# Minibinder design against nucleoid-associated protein A2Z34_04375

The target is the bacterial nucleoid-associated protein A2Z34_04375.

Target sequence: MPNYGGLDMQKLMKQAQDIQKKAAEMQESLKEIVVETTSGGGMVTVKISGAEEIVDIKIDKQVIDPEDKAMLEELIIAAVNEAIKKAKKVAEKEMAKVTGGIKLPGM

Starting binder sequence: SSEDDEDKKKLQELAPDLKRLVRAVRSKGDSDEAKQLVKLLERLIDTVERLLKNSGNPSIIKFYIKILEAFMEEIAKQ

Structure prediction before any mutation:
Amino acid sequence: MPNYGGLDMQKLMKQAQDIQKKAAEMQESLKEIVVETTSGGGMVTVKISGAEEIVDIKIDKQVIDPEDKAMLEELIIAAVNEAIKKAKKVAEKEMAKVTGGIKLPGM
Amino acid sequence: SSEDDEDKKKLQELAPDLKRLVRAVRSKGDSDEAKQLVKLLERLIDTVERLLKNSGNPSIIKFYIKILEAFMEEIAKQ
């Protein structure tokens, strides 16, 4: 394979292909991982993907009260904030698995 | 958040580095290998630009920063 001075074309190709492959694996893995959080002892449940997309919210009727929407708002905020934290931890764990296996030639 | 803004800035700075690499590969010749590498690098650039435009996934942004910084650092050693 030709060598272009300081750029090894074959090595760069392999590295670029490996990046593309690992990026696709990471994206698919994050989308498929779903975590769940609750607040108010289960009154609000939030499901979020590792890509930080909320995929489901369930709210118990007991907390749906027109006279006290502030409580519902607080429970939603708590569950969503915890969901975001959990999603970030799962993504960091998944990123560590993928990047821990990355070997760039010459390294 | 300010961490997300810093990550976006880092990723934003990597796009020009990748574009310079594309130009360097093109300057080495027009072999089929060079053309394929340019295609792969241009897909990476497009992905980086889409991530910056959409701003929706901090974990994917961090992933690309880590991988692309390692890639560019290895090239700088050559």
């Amino acid at each position: 394979m030709p060598n272009y001075g300081g750029l090894d074309m074959q090595k760069l190709m392999k590295q670029a292909q490996d990046i593309q492959k690992k990026a696709a694996e990471m994206q698919e893995s994050l989308k498929e991982i779903v975590v769940e959080t609750t607040s108010g002892g289960g009154m609000v449940t939030v499901k979020i993907s590792g890509a930080e997309e909320i995929v489901d919210i369930k709210i118990d009727k007991q907390v749906i009260d027109p006279e006290d929407k502030a409580m519902l708002e607080e429970l939603i905020i708590a569950a969503v904030n915890e969901a975001i934290k959990k999603a970030k931890k799962v993504a960091e764990k998944e990123m560590a698995k993928v990047t821990g296996g990355i070997k760039l030639p010459g390294m | 958040s300010s961490e997300d803004d810093e990550d976006k800035k880092k990723l934003q700075e990597l796009a020009p580095d990748l574009k310079r690499l594309v130009r360097a590969v093109r300057s080495k010749g027009d072999s089929d290998e060079a053309k394929q590498l340019v295609k792969l690098l241009e897909r990476l650039i497009d992905t980086v630009e889409r991530l910056l435009k959409n701003s929706g996934n901090p974990s994917i942004i961090k992933f690309y920063i880590k991988i692309l910084e390692a890639f560019m650092e290895e090239i700088a050693k050559q």

All structures and binding changes described here are computer predictions, not laboratory measurements.

Candidate 1. The starting binder, the first reference, receives N57->L and F63->M. Loop residue N57 hydrogen-bonds to the backbone of target A51, while F63 in helix 3 lies among target K22, A23, M26, M95, V98 and T99. Predicted binding is reduced. L57 touches target A51 and E52 without the hydrogen bond, and M63 retains only A23, M26 and M95. Methionine probably fills this broad site less well than a ring, though either mutation could be responsible.

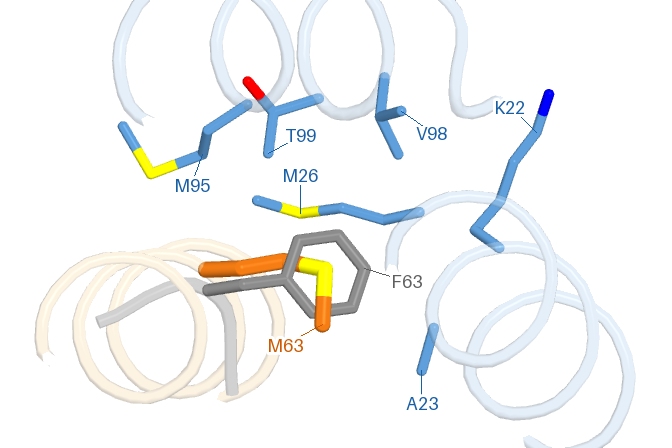
F63->M with target K22, A23, M26, M95, V98 and T99; close-ups show the old side chain in gray, the new one in orange and target residues in blue. The close-ups each come from a single predicted structure, whose polar contacts are dashed; the text follows the consensus of the predictions, so the two can differ.

Candidate 2. L44->M changes a helix 2 residue that rests against target I19, and S59->V a helix 3 residue that grazes target M26, A91 and M95. Predicted binding is unchanged. M44 reaches target A16 and Q20 as well as I19, and V59 meets target E92. Methionine seems an adequate substitute for leucine here, being similarly nonpolar and able to bend.

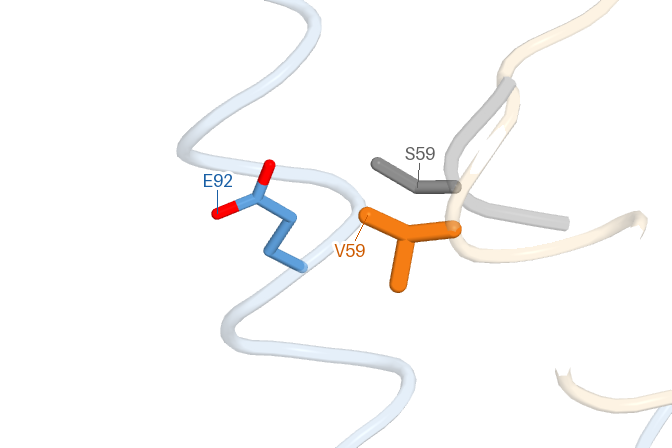
S59->V near target E92, with the old binder overlaid on the new pose.

Candidate 3. Q36->E puts a charge on a helix 2 residue that contacts target M13. The mutation is predicted to be neutral. E36 keeps the contact, presumably because glutamate and glutamine offer methionine the same short carbon stem.

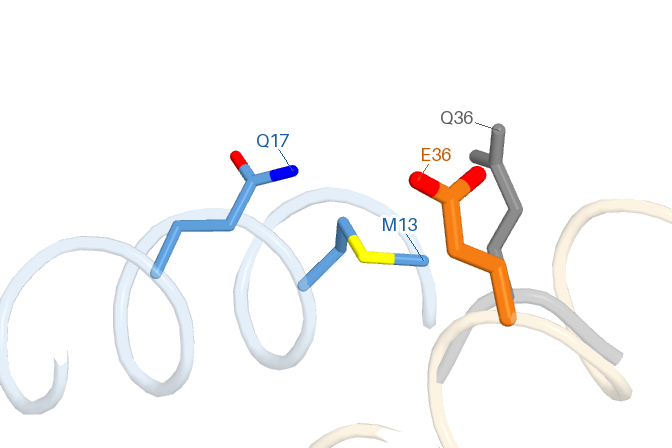
Q36->E with target M13 and Q17.

Candidate 4. L44->K replaces the leucine beside target I19, and E74->K reverses a helix 3 charge that forms a salt bridge with target K11. The pair underperforms in silico. The binder cannot be placed reliably, so its new contacts are unknown. A charge beside nonpolar I19 and a lysine facing K11 are both plausible liabilities.

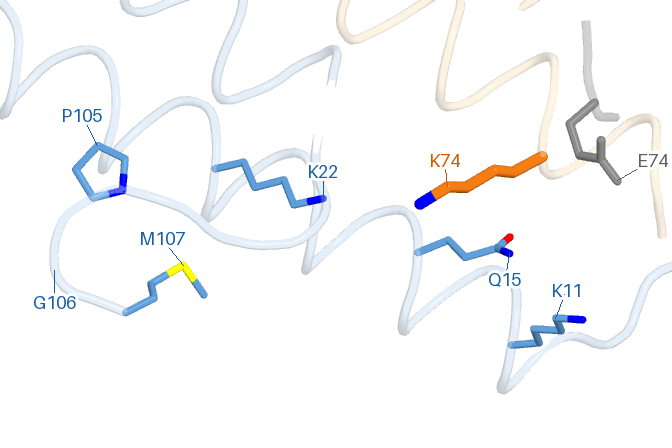
E74->K with target K11, Q15, K22, P105, G106 and M107.

Candidate 5. F71->M removes a helix 3 ring that sits against target L12, Q15 and I19. Computed binding holds steady. M71 touches the same three residues, although binder F63 loses target V98. This site appears to accept a sizeable nonpolar side chain whether or not it is aromatic.

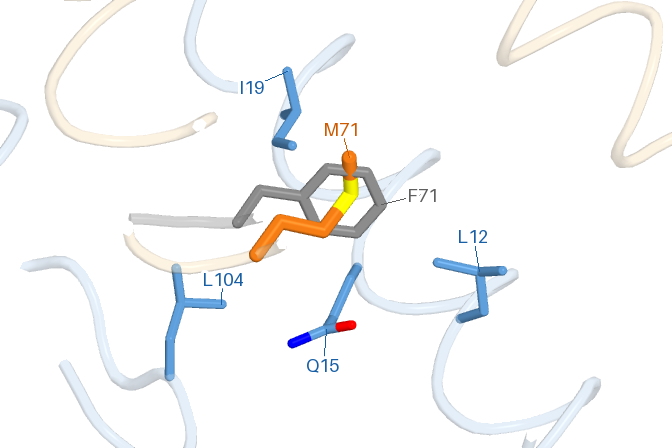
F71->M with target L12, Q15, I19 and L104.

Candidate 6. I67->M alters a helix 3 residue in contact with target I19 and I102. Computed binding goes up, and this candidate becomes the reference. M67 itself keeps only I19, and binder L44 loses that residue. However, binder K28 gains target M9, and binder E33 gains target M13 and a hydrogen bond to Q10. The flexible, unbranched methionine may let the whole binder settle better, since its own contacts do not explain the gain.

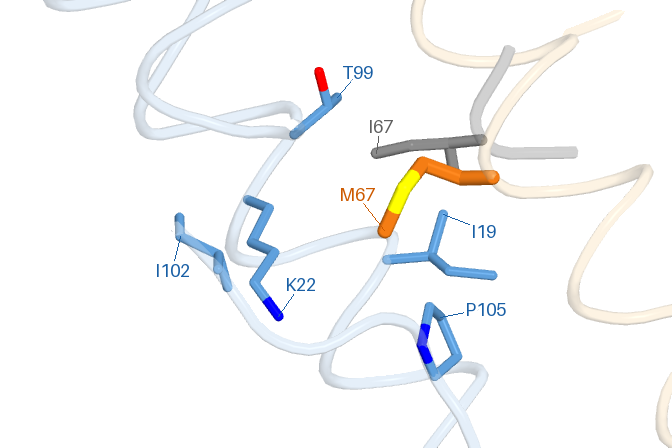
I67->M with target I19, K22, T99, I102 and P105.

Candidate 7. R43->S, E74->T and Q78->S shorten three polar side chains. R43 in helix 2 leans on target Q20. E74 now only brushes target K11 and P105, and the terminal Q78 skims target N3, G6, L7, D8 and K11. Together they are predicted to be neutral. S43 hydrogen-bonds to Q20, while T74 and S78 make only faint contact with target M107 and N3, respectively. The long side chains at these positions seem dispensable.

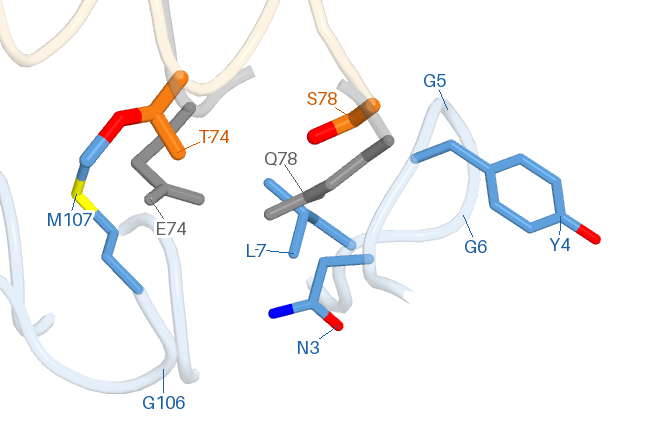
Q78->S and E74->T with target N3, Y4, G5, G6, L7, G106 and M107.

Candidate 8. A24->R enlarges a helix 1 residue next to target Y4, and L44->S shrinks the leucine now touching target A16 and Q20. The result is expected to be a weaker binder. R24 contacts target L7 and hydrogen-bonds to the G5 backbone, and S44 hydrogen-bonds to Q20. Meanwhile, binder K28, E33 and Y64 lose target M9, M13 and I19, respectively. The new polar bonds may not repay the lost nonpolar contact, though neither mutation is tested alone.

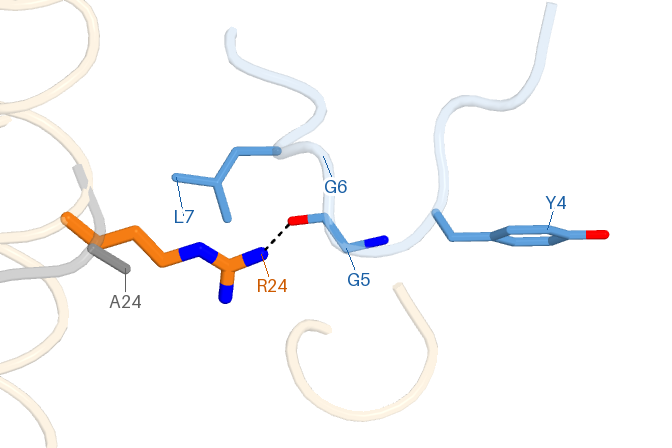
A24->R with target Y4, G5, G6 and L7.

Candidate 9. The mutations are K28->R, L40->T and E69->D. K28 in helix 1 hydrogen-bonds to the backbone of target Y4 and G5 and touches L7 and M9. L40 in helix 2 contacts target M13, A16, Q17 and Q20, while E69 in helix 3 makes no lasting contact. Predicted binding is improved, and all three carry forward in the new reference. R28 keeps L7 and M9 without the hydrogen bonds, T40 keeps M13 and A16, and D69 stays clear. Binder A34 gains target M9, perhaps because the smaller threonine lets helix 2 sit closer, but the contacts do not establish a cause.

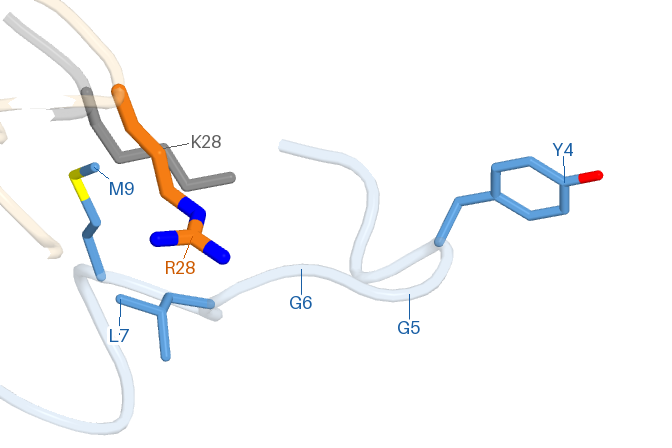
K28->R with target Y4, G5, G6, L7 and M9.

Candidate 10. V25->Y enlarges a helix 1 residue touching target M9, and Q78->T replaces a glutamine hydrogen-bonded to the backbone of target D8. Predicted binding stays about level. Y25 contacts both M9 and L12 on the target, but T78 only grazes D8, and binder R28 and Q36 lose target M9 and M13, respectively. The gains and losses may cancel.

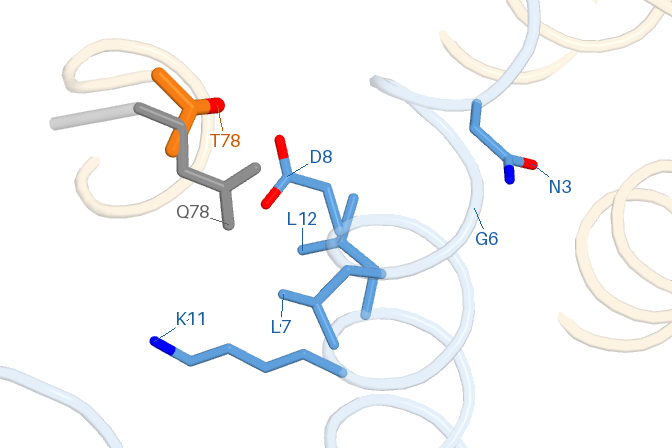
Q78->T with target N3, G6, L7, D8, K11 and L12.

Candidate 11. R28->L removes the charge from a residue lying against target L7 and M9. In silico, it performs on a par with the reference. L28 keeps M9, and new contacts elsewhere include a salt bridge from binder D4 to target K88. A positive charge at position 28 therefore looks unnecessary.

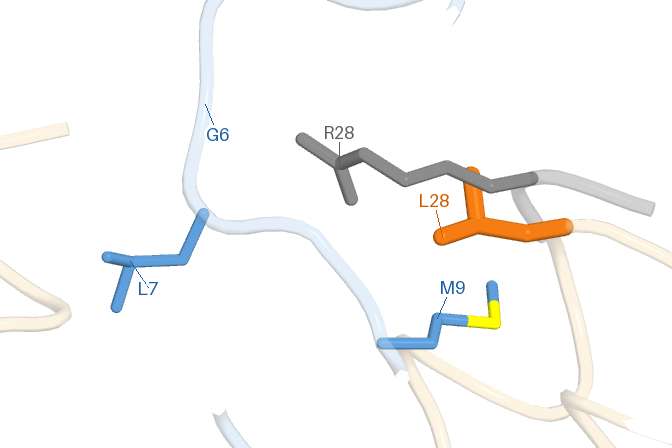
R28->L with target G6, L7 and M9.

Candidate 12. F63->E and L68->F in helix 3 come with Q78->T. F63 occupies its broad site around target M26 and M95, L68 lightly touches target I19, and Q78 bonds to the backbone of target D8. Computed binding goes down sharply, and the binder sits differently. E63 keeps only M95 and T99, hydrogen-bonding to the latter, while F68 meets I19 and T78 meets target K11. A carboxylate in a largely nonpolar site is the likeliest cause, although the bulkier F68 could contribute.

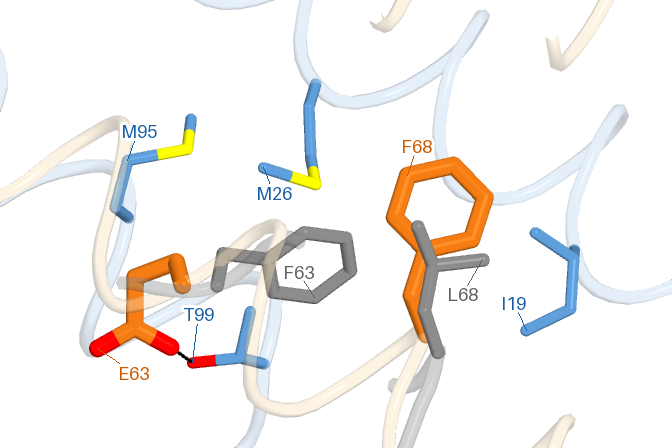
F63->E and L68->F with target I19, M26, M95 and T99, the old binder overlaid on the new pose.

Candidate 13. Y64->W and A70->P both fall in helix 3, where Y64 contacts target I19 and A23, and A70 contacts target M107. The combination is predicted to be strongly deleterious. The binder moves on the target: W64 keeps only A23, P70 just brushes target Q15, and binder E33 and A34 lose target Q10 and M9. Proline may distort this central helix, or tryptophan may be too large for the site.

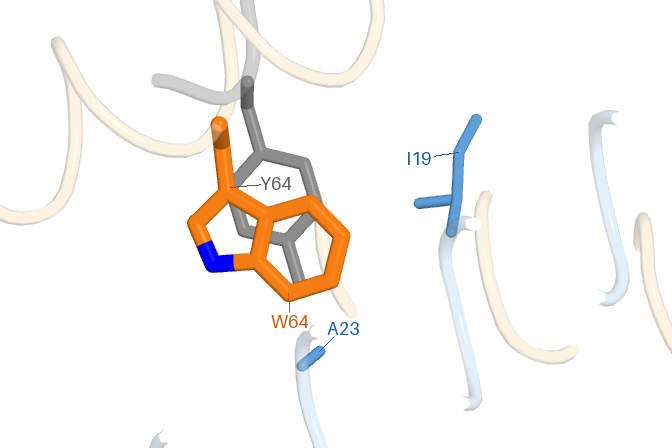
Y64->W with target I19 and A23, the old binder overlaid on the new pose.

Candidate 14. E33->K and T47->V in helix 2 accompany K66->E in helix 3. E33 hydrogen-bonds to target Q10, T47 grazes target Q20, and K66 touches target M107. This candidate underperforms the reference in silico. K33 still bonds to Q10, V47 has no regular partner, and E66 contacts target M95 instead of M107. Losing the lysine's long reach toward the target's tail may matter, but the three effects cannot be separated.

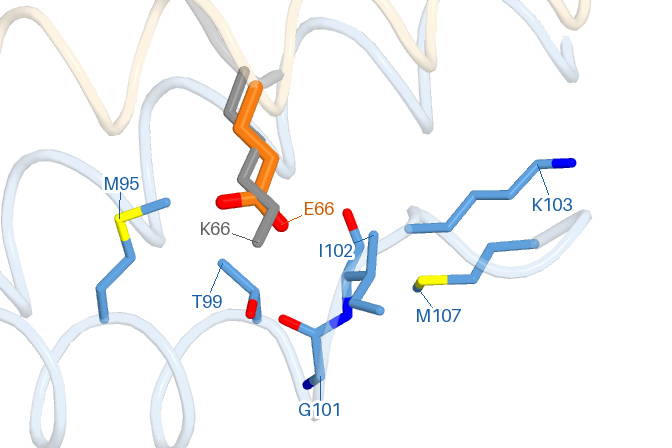
K66->E with target M95, T99, G101, I102, K103 and M107.

Candidate 15. L44->Y introduces a ring where the leucine contacts target Q20. Predicted binding is greatly reduced, and no dependable arrangement of the complex emerges. With no contacts to inspect, crowding is only an inference: a large, rigid ring may not fit where leucine and methionine do.

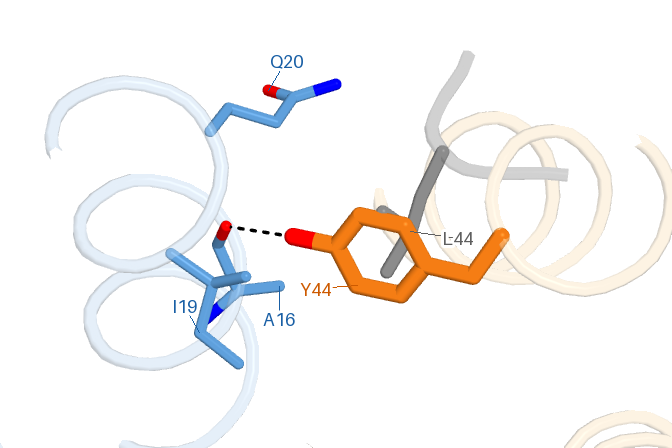
L44->Y with target A16, I19 and Q20.

Candidate 16. L21->P changes a helix 1 residue with no persistent target contact, and A70->M lengthens the one touching target M107. Computed binding is essentially unmoved. P21 remains off the interface and M70 still meets M107. Position 70 seems to have spare room, perhaps because it faces the end of the target's tail.

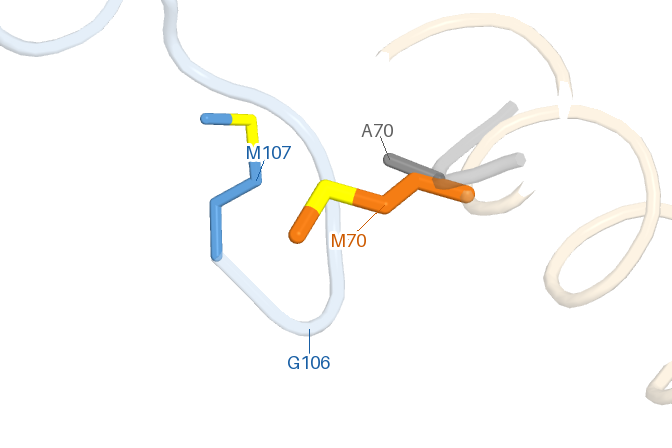
A70->M with target G106 and M107.

Candidate 17. A24->L enlarges a residue that currently has no stable target contact, and E33->K reverses the charge of the hydrogen-bond partner of target Q10. The pair is predicted to be neutral. L24 reaches target L7, while K33 only skims target M9 and Q10. Either the hydrogen bond matters little or the leucine compensates, which makes E33->K a less likely cause of the drop in candidate 14.

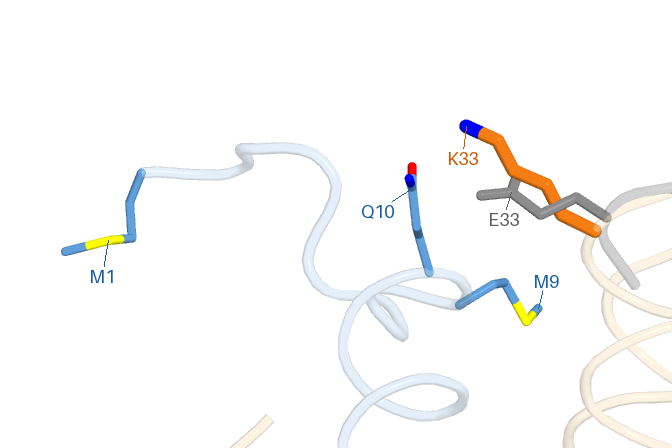
E33->K with target M1, M9 and Q10.

Candidate 18. L37->F changes a helix 2 residue set against target M9, L12 and M13, and I65->V trims a helix 3 residue away from the interface. This is expected to be a stronger binder and becomes the reference. F37 keeps all three partners, and V65 has none. Elsewhere, binder D4 pairs with target K88, though close to the like-charged E52, and binder K62 gains target M95. The ring probably covers the nonpolar patch more fully, but an indirect effect of V65 is possible.

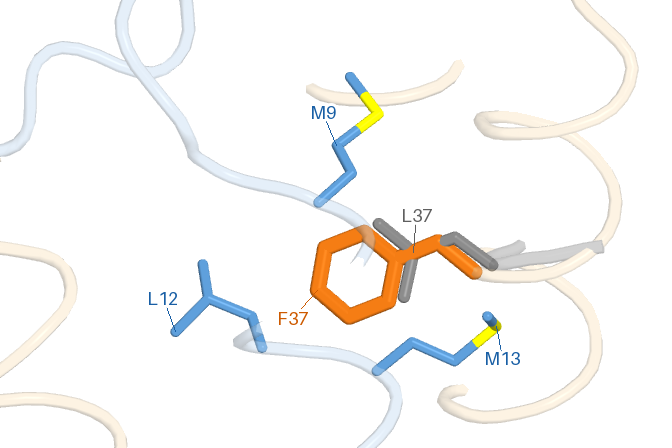
L37->F with target M9, L12 and M13.

Candidate 19. S59->N enlarges the serine that lightly touches target M26, L30, E52 and A91. Computed binding goes down. N59 rests against A91, and binder D4 is no longer close to E52. Since valine was tolerated in candidate 2, the problem may be a larger polar group without a hydrogen-bond partner rather than size alone.

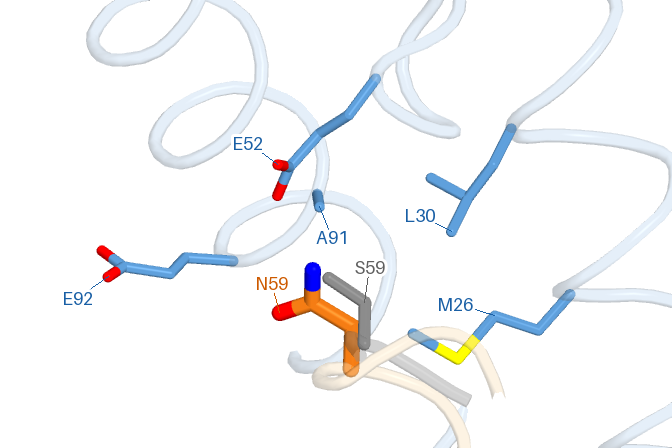
S59->N with target M26, L30, E52, A91 and E92.

Candidate 18 is the best design overall, combining K28->R, L37->F, L40->T, I65->V, I67->M and E69->D. Its interface is modelled with confidence, and its predicted binding is greatly improved over the starting binder.

Final binder sequence: SSEDDEDKKKLQELAPDLKRLVRAVRSRGDSDEAKQFVKTLERLIDTVERLLKNSGNPSIIKFYVKMLDAFMEEIAKQ

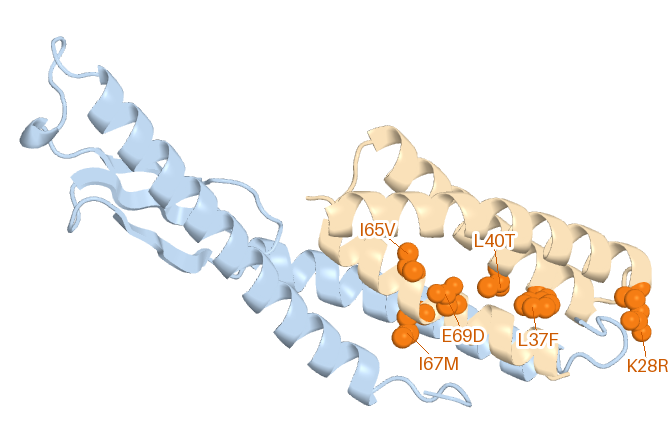
The final complex, with the target in pale blue, the binder in pale orange and side chains that differ from the start as orange spheres.

The predictions favor a binder that covers two largely nonpolar areas of this target. One centers on target M9, L12 and M13, met by binder V25, A34, F37, T40, F71 and I75. Large hydrophobic side chains suit positions 37 and 71, with methionine also accepted at 71. The other spans target I19, A23, M26, M95, T99 and I102, met by binder F63, Y64 and M67. Here the predictions favor keeping the two rings and using flexible methionine at 67, the only gain traced to a single mutation. Position 44 does best with a medium-sized nonpolar residue, leucine or methionine, and position 59 with serine or valine.

Polar contacts at binder positions 28, 33, 43, 74 and 78 appear more forgiving. The clearest things to avoid are tyrosine at 44 and asparagine at 59, each predicted to be deleterious on its own. Evidence from combined mutations also argues against lysine or serine at 44, replacing F63, tryptophan at 64, glutamate at 66, proline at 70 and lysine at 74 opposite target K11.